User: My target is a VapC family toxin from a type II toxin-antitoxin system of Rhizobiaceae, and my binder is a nanobody.

Target: MFLLSTQALMDIICENPDVTGWIRPVPAQNIHASVVSVAHVQAEILATPLEEGREVMDLALRAFVSFARRNNALELFDEGAGAVFSRIAPRDLQVDGDEDLGDMSRMVVATAIDRNLVLIEGSQPYHGQIDGLRVEDPYR

Starting design: QVQLVESGGGLVQPGRSLRLSCAASGYTVSKSTSAWYRQAPGKQRELVASINKYGLKVYADSVKGRFTISRDNGKNTVYLQMNSLKPEDTAVYYCNVDRGKYWGQGTQVTVSS

Folding the sequences together gives this model.
Amino acid sequence: MFLLSTQALMDIICENPDVTGWIRPVPAQNIHASVVSVAHVQAEILATPLEEGREVMDLALRAFVSFARRNNALELFDEGAGAVFSRIAPRDLQVDGDEDLGDMSRMVVATAIDRNLVLIEGSQPYHGQIDGLRVEDPYR
Amino acid sequence: QVQLVESGGGLVQPGRSLRLSCAASGYTVSKSTSAWYRQAPGKQRELVASINKYGLKVYADSVKGRFTISRDNGKNTVYLQMNSLKPEDTAVYYCNVDRGKYWGQGTQVTVSS
């Protein structure tokens, strides 16, 4: 069972060929998403100019969320994920470009660990720093 | 004062790669949205890629799977990795930061046989 990173969700909404190709053979009910990621993707879609595909992306996100909800694949940020988050929140966790892993991404990672889901995310330095985190890279 | 300096453009053959850099001074690139736009002669400037303050990336349909936007906070620099270049990618490439508030001078990319 898999949990999309926020970027992987955005790339599915935008029909990125790497992520779309990776996900096609996976049973759709095995693809989970965090409400934290949905919120961030929604915010970015709303900030997208109308002429740059906002309405198409909005429809795609709504369809994805509806399907995920029906299949019990929409993950809430609950007490269990919160406990994992509090353990990783103070750590130095780096992403590409010498950037700190932000709190919103830490919430998604915490959800993956708490639910024992494989995170779908492009390779990042921090992936090797967290025990219990399993990752699949759809962009290889 | 804010300065953005683009570099890395040039003349390349189709199918090759280039990496554009946008070095910022007077502005921290991770504070808001940074983007690459391009403008071919006689055409309107169009969005190529953006990266917001959370690291979420968006790409134009024409470049998805071929281009990657990134940033390096230590160097205060935004990058555009351009793979599998096509003649239609020929344009002047501009970086901007702060959701379009500040713009660089542009760097020419020419993809030609």

How does it sit?

Model: Mainly through CDR2. Numbering sequentially along each chain, binder Leu56 nestles among target Thr6, Gln7, Met10, Val41 and Glu44, with binder Asn52, Tyr54, Lys57 and Val58 meeting the helices around it. The framework adds contacts, including a salt bridge from Arg71 to target Glu99. All structures and binding effects here are computed, not measured.

User: The parent in each round is the best design so far. Binder Lys57 rests against target Gln7 and forms a backbone hydrogen bond with it. Would p.Lys57Gln be expected to raise or lower binding?

Model: Lower it, the predictions say. The variant has no reliable placement, so its contacts are unknown. Lysine's length or charge may matter, since glutamine offers the same backbone.

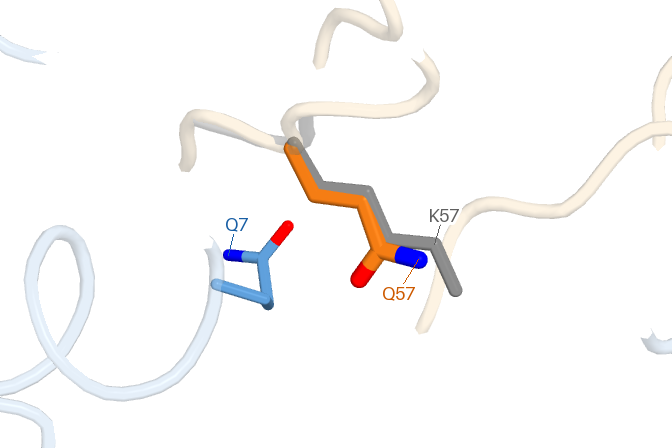
The p.Lys57Gln variant on the parent's pose near target Gln7, with the old side chain gray, the new one orange and the target's residues blue. In every panel, a dashed line is a polar contact in that particular model; the text counts only contacts that most of the models share.

User: Binder Tyr54 leans on target His40. Is it true that p.Tyr54Lys would impair recognition?

Model: True, recognition is predicted to suffer. No dependable pose emerges, but a positive charge may be unwelcome beside that histidine.

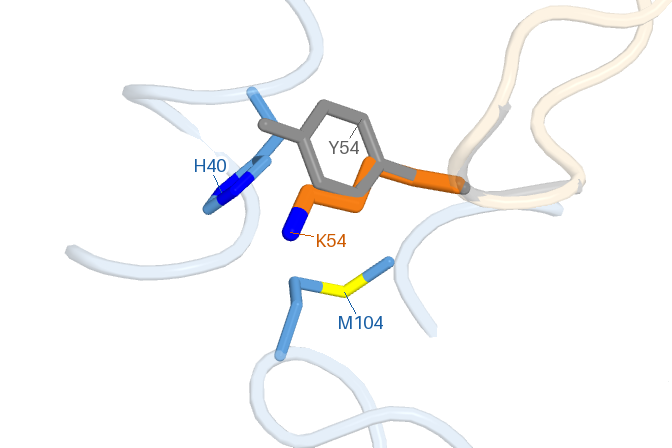
The p.Tyr54Lys substitution with target His40 and Met104.

User: Binder Leu56 fills the patch around target Met10, Val41 and Glu44. Would p.Leu56Glu bind any differently from the parent?

Model: Yes, more weakly by prediction, and its position on the target is uncertain. A carboxylate probably sits poorly among nonpolar side chains and next to another acid.

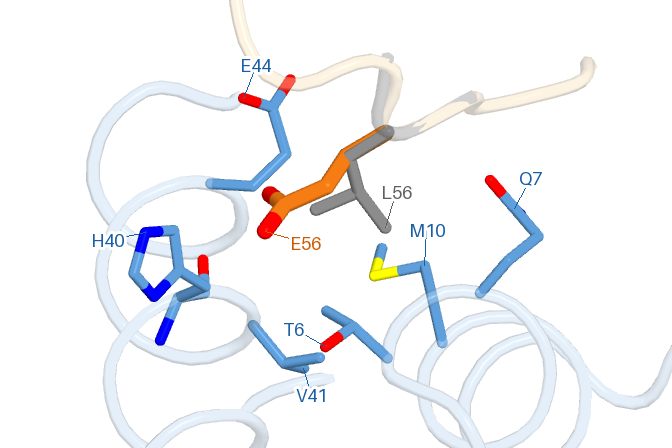
The p.Leu56Glu variant on the parent's pose, with target Met10, Val41 and Glu44.

User: If the binder carried p.Tyr54His, changing the ring that touches target His40, would binding get stronger?

Model: No, predicted binding stays about the same, and the parent is kept. The binder adopts a different pose, with its His54 against target Met10, so the tie does not show that histidine does tyrosine's job.

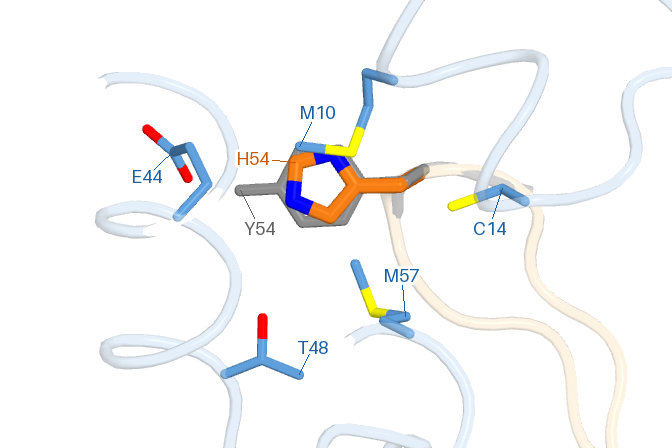
The parent overlaid on the p.Tyr54His pose, with target Met10, Cys14 and Met57.

User: Binder Val58 touches target Met10. Should p.Val58His raise or lower binding?

Model: Neither; modelled binding is essentially unchanged, and valine stays. The histidine still meets target Met10 and also reaches target Met57. The cost of partly burying a polar ring may cancel the added contact.

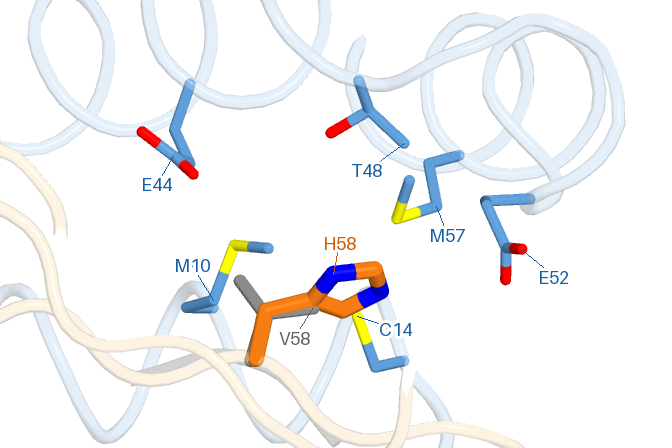
The p.Val58His substitution with target Met10, Cys14 and Met57.

User: Replacing the leucine beside target Met10 and Val41 through p.Leu56His would impair recognition. True?

Model: True, in the predictions, which give no trustworthy arrangement for the pair. A flat, polar ring is probably a poor match for the space leucine occupies.

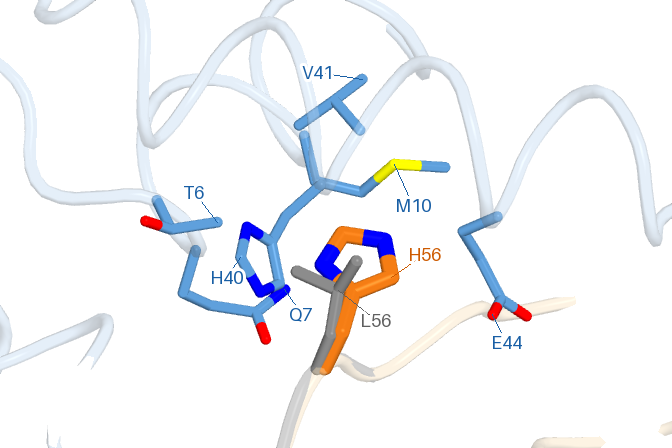
The p.Leu56His variant on the parent's pose, with target Gln7, Met10 and Val41.

User: Would p.Leu56Val, shortening the side chain in that same patch, make any difference to binding?

Model: No, essentially none is predicted, so the parent stays. The pose changes, however, and the valine lies against target Cys14 and Met57. This suggests an alternative way of docking, with no evidence that valine fills leucine's site.

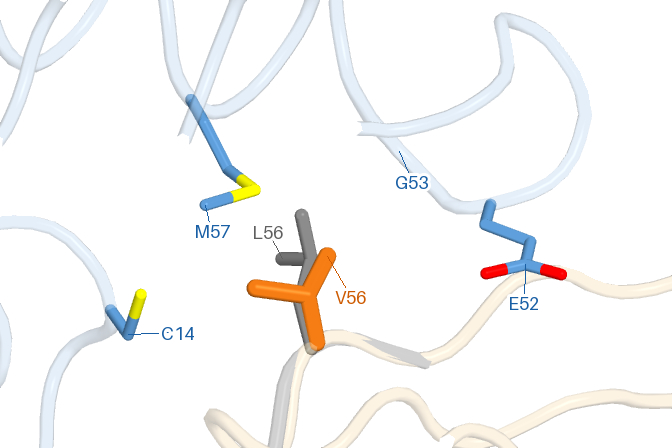
The parent overlaid on the p.Leu56Val pose, with target Cys14 and Met57.

User: If p.Leu56Phe replaced the leucine against target Met10 and Val41 with something larger, would binding strengthen?

Model: No, it is expected to weaken instead. The variant cannot be placed with confidence. The ring may be too bulky or rigid, even though it is nonpolar.

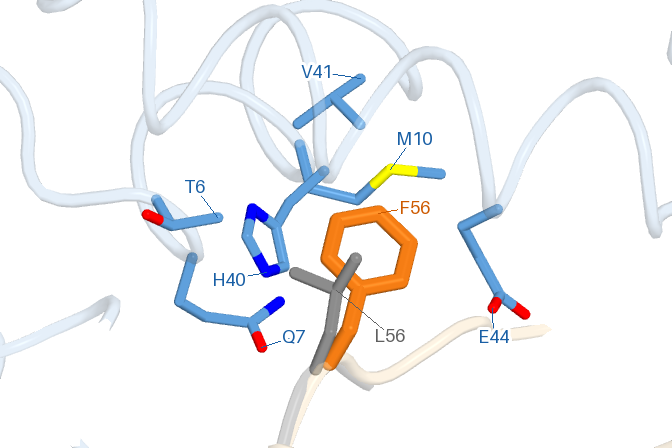
The p.Leu56Phe variant on the parent's pose, with target Thr6, Met10 and Val41.

User: Back to binder Lys57, alongside target Gln7. Would p.Lys57Phe raise or lower binding relative to the parent?

Model: Lower it, most likely; the computed complex is too uncertain to read contacts from. An aromatic ring apparently cannot stand in for the flexible, charged chain.

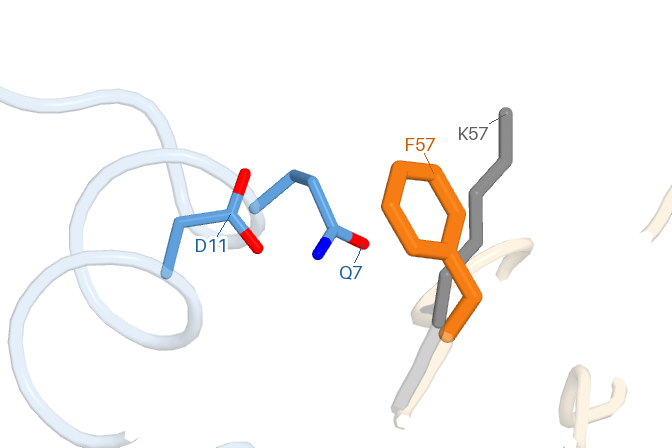
The p.Lys57Phe substitution with target Gln7 and Asp11.

User: The substitution p.Leu56Ile only moves a branch on the side chain touching target Met10 and Val41. Is it true that it would impair recognition?

Model: True, predicted recognition drops, and no clear pose is found. Isoleucine matches leucine in size and is similarly greasy, so shape seems to matter. Branching next to the backbone may spoil the fit.

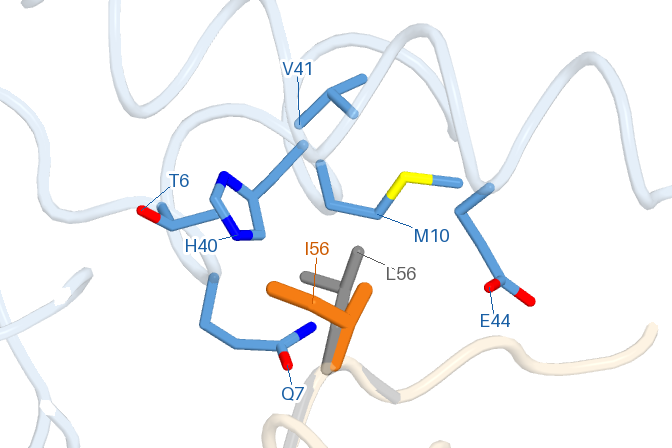
The p.Leu56Ile variant on the parent's pose, with target Met10, Val41 and Glu44.

User: Would p.Tyr54Glu, trading the ring on target His40 for an acid, bind any differently from the parent?

Model: Yes, far more strongly by prediction, and it becomes the new parent. Binder Glu54 touches target His40 and Met104. Target His40 also gains a hydrogen bond from binder Asn52 and contact with binder Leu56. An acid plausibly suits the histidine and lets the loop settle closer, which fits lysine's poor showing here.

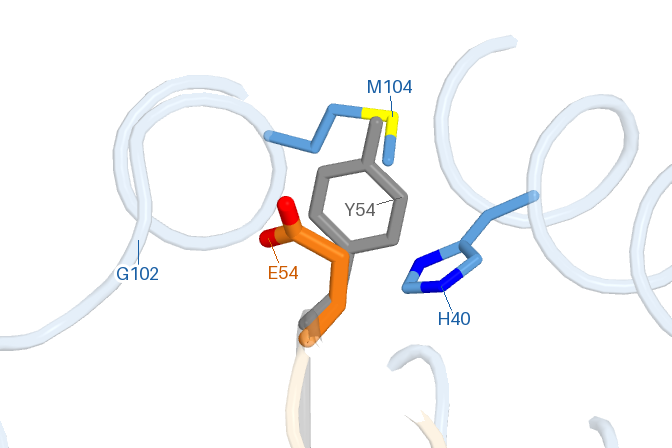
The p.Tyr54Glu substitution with target His40, Gly102 and Met104.

User: Binder Ser50, in CDR2, only grazes target Glu44. If the new parent carried p.Ser50Lys, would binding get stronger?

Model: Yes, predicted binding gets much stronger, and Lys50 is carried forward with Glu54. The lysine lies against target Glu44, forms a salt bridge with it and hydrogen bonds to target Thr48. It probably spans a gap that serine cannot, bringing a complementary charge to the acid.

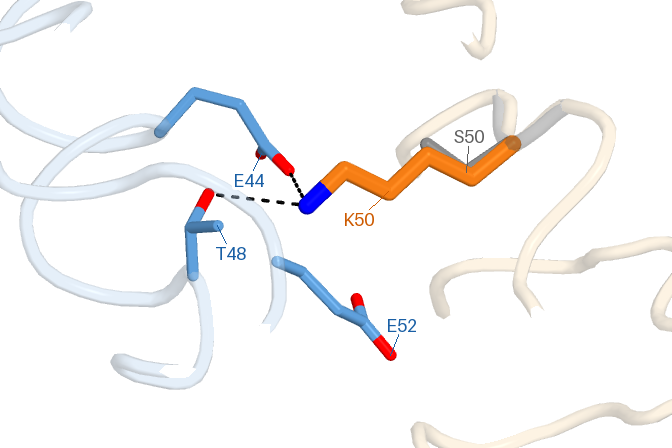
The p.Ser50Lys substitution with target Glu44, Thr48 and Glu52.

User: With that lysine engaging target Glu44 and Thr48, would p.Lys50Tyr be expected to raise or lower binding?

Model: Lower it, and by a large predicted margin. Tyrosine touches and hydrogen bonds to target Glu44, but the salt bridge and the bond to target Thr48 are gone. Framework residues Tyr37 and Leu47 also lose hold of target Glu52. A neutral hydrogen bond seems a poor replacement for the charge pair, and the ring may disturb its neighbours.

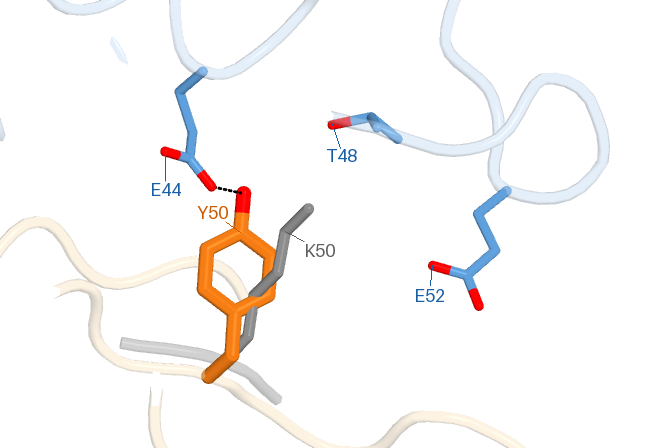
The p.Lys50Tyr substitution with target Glu44, Thr48 and Glu52.

User: Binder Leu56 now touches target His40 as well as its original patch. The substitution p.Leu56Pro would impair recognition. True?

Model: True, and the computed loss is severe, with no credible pose. Proline lacks leucine's reach and restricts the backbone, so it may both empty the site and distort CDR2.

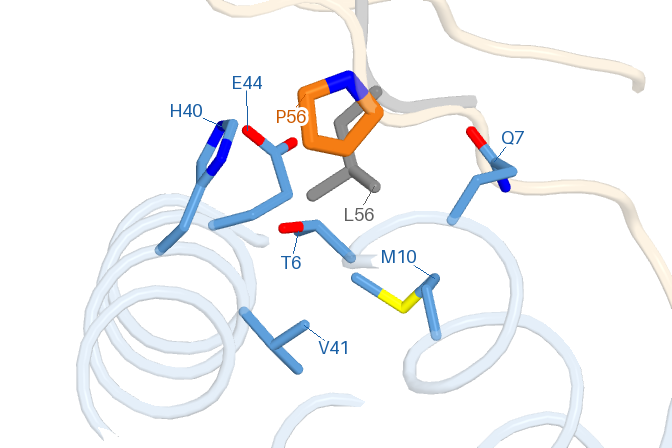
The p.Leu56Pro variant on the parent's pose, with target Met10, His40 and Val41.

User: Binder Tyr59, in CDR2, just brushes target Asn16. Would p.Tyr59Gly change how well it binds?

Model: No, modelled binding is about the same, and tyrosine stays. Glycine skims target Cys14, while binder Lys64 gives up its contact and hydrogen bond with that cysteine for a salt bridge to target Glu15. The ring probably contributes little, or the exchange makes up for it.

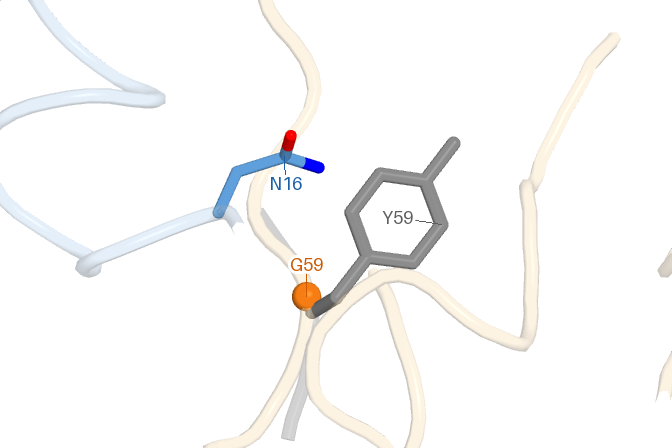
The p.Tyr59Gly substitution with target Asn16.

User: Binder Lys57 still lies along target Gln7, with its backbone hydrogen bond. Would binding strengthen with p.Lys57Ser?

Model: No, it is predicted to weaken. Serine keeps the backbone bond but loses the packing against target Gln7. Together with glutamine and phenylalanine, this suggests that lysine's side chain itself contributes.

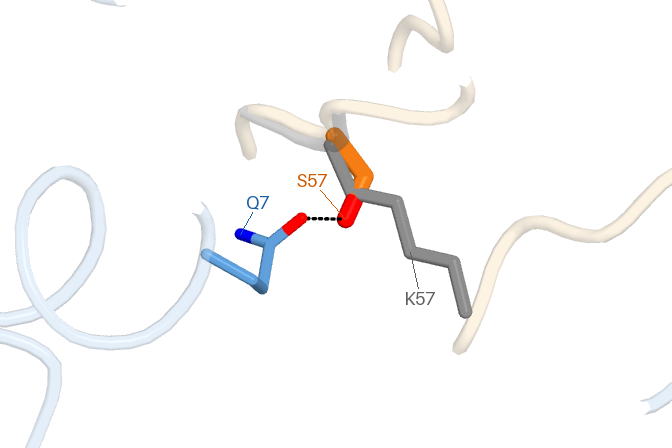
The p.Lys57Ser substitution with target Gln7.

User: Would p.Leu56Ala, trimming the side chain among target Met10, His40 and Val41, raise or lower binding?

Model: Lower it sharply, according to the predictions. The docking is unresolved, but a lone methyl group presumably leaves most of the site unfilled.

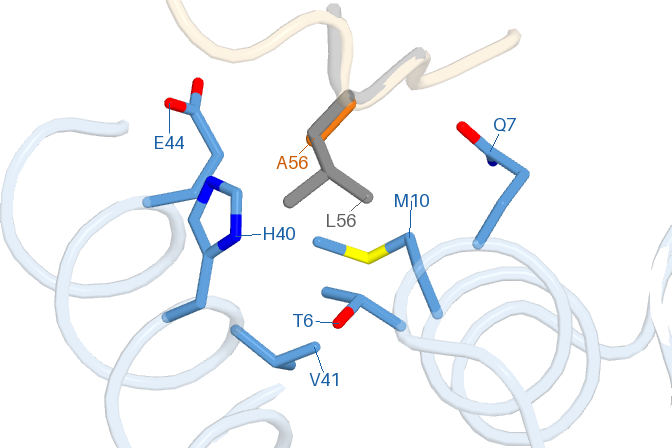
The p.Leu56Ala variant on the parent's pose, with target Met10, His40 and Val41.

User: And is it true that p.Leu56Tyr, enlarging the side chain among those same target residues, would impair recognition?

Model: True, predicted recognition is far worse, and no convincing pose appears. As with phenylalanine, the ring is probably the wrong shape for the space.

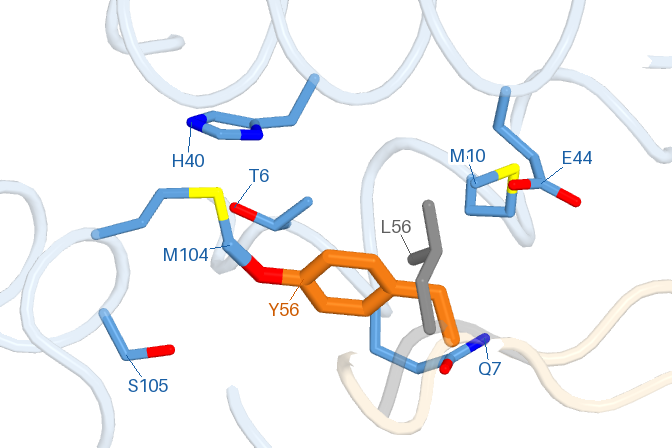
The p.Leu56Tyr substitution with target Met10, His40 and Met104.

User: Which design comes out best?

Model: The one carrying p.Ser50Lys/p.Tyr54Glu. It is predicted to bind far better than the starting design, with a confidently modelled interface.

Final design: QVQLVESGGGLVQPGRSLRLSCAASGYTVSKSTSAWYRQAPGKQRELVAKINKEGLKVYADSVKGRFTISRDNGKNTVYLQMNSLKPEDTAVYYCNVDRGKYWGQGTQVTVSS

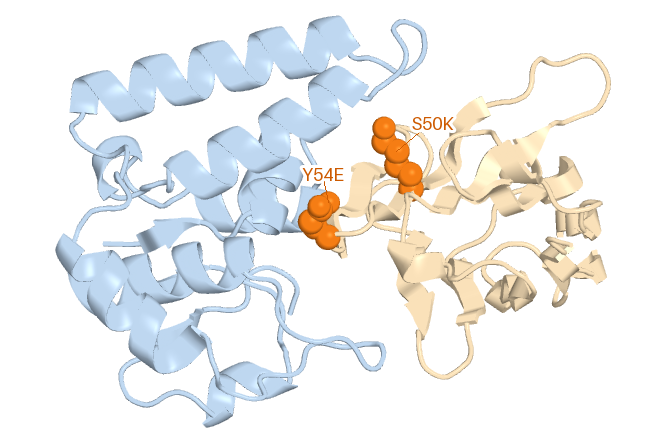
The whole final complex, with the target pale blue, the binder pale orange and the side chains changed by p.Ser50Lys/p.Tyr54Glu as orange spheres.

User: So what does this target want from a binder?

Model: The predictions favor a CDR2 with a closely fitted nonpolar centre and well-placed charges around it. On the binder, that means leucine at 56 for the patch around target Met10 and Val41, glutamate at 54 beside target His40 and Met104, and lysine at 50 reaching target Glu44 and Thr48. They also favor keeping lysine at 57 against target Gln7.

Other modelled contacts support this core, though no substitution tests them. Binder Asn52 and CDR3 Arg99 engage target Glu44, binder Tyr37 and Leu47 meet target Glu52, and binder Arg71 and Asn73 hold target Glu99. Binder positions 58 and 59 each tolerate the one substitution tried, without gain.

The predictions argue against lysine at 54, serine or tyrosine at 50, and glutamine, phenylalanine or serine at 57. Above all, they discourage replacing Leu56: even isoleucine loses ground, and valine breaks even only in a different pose.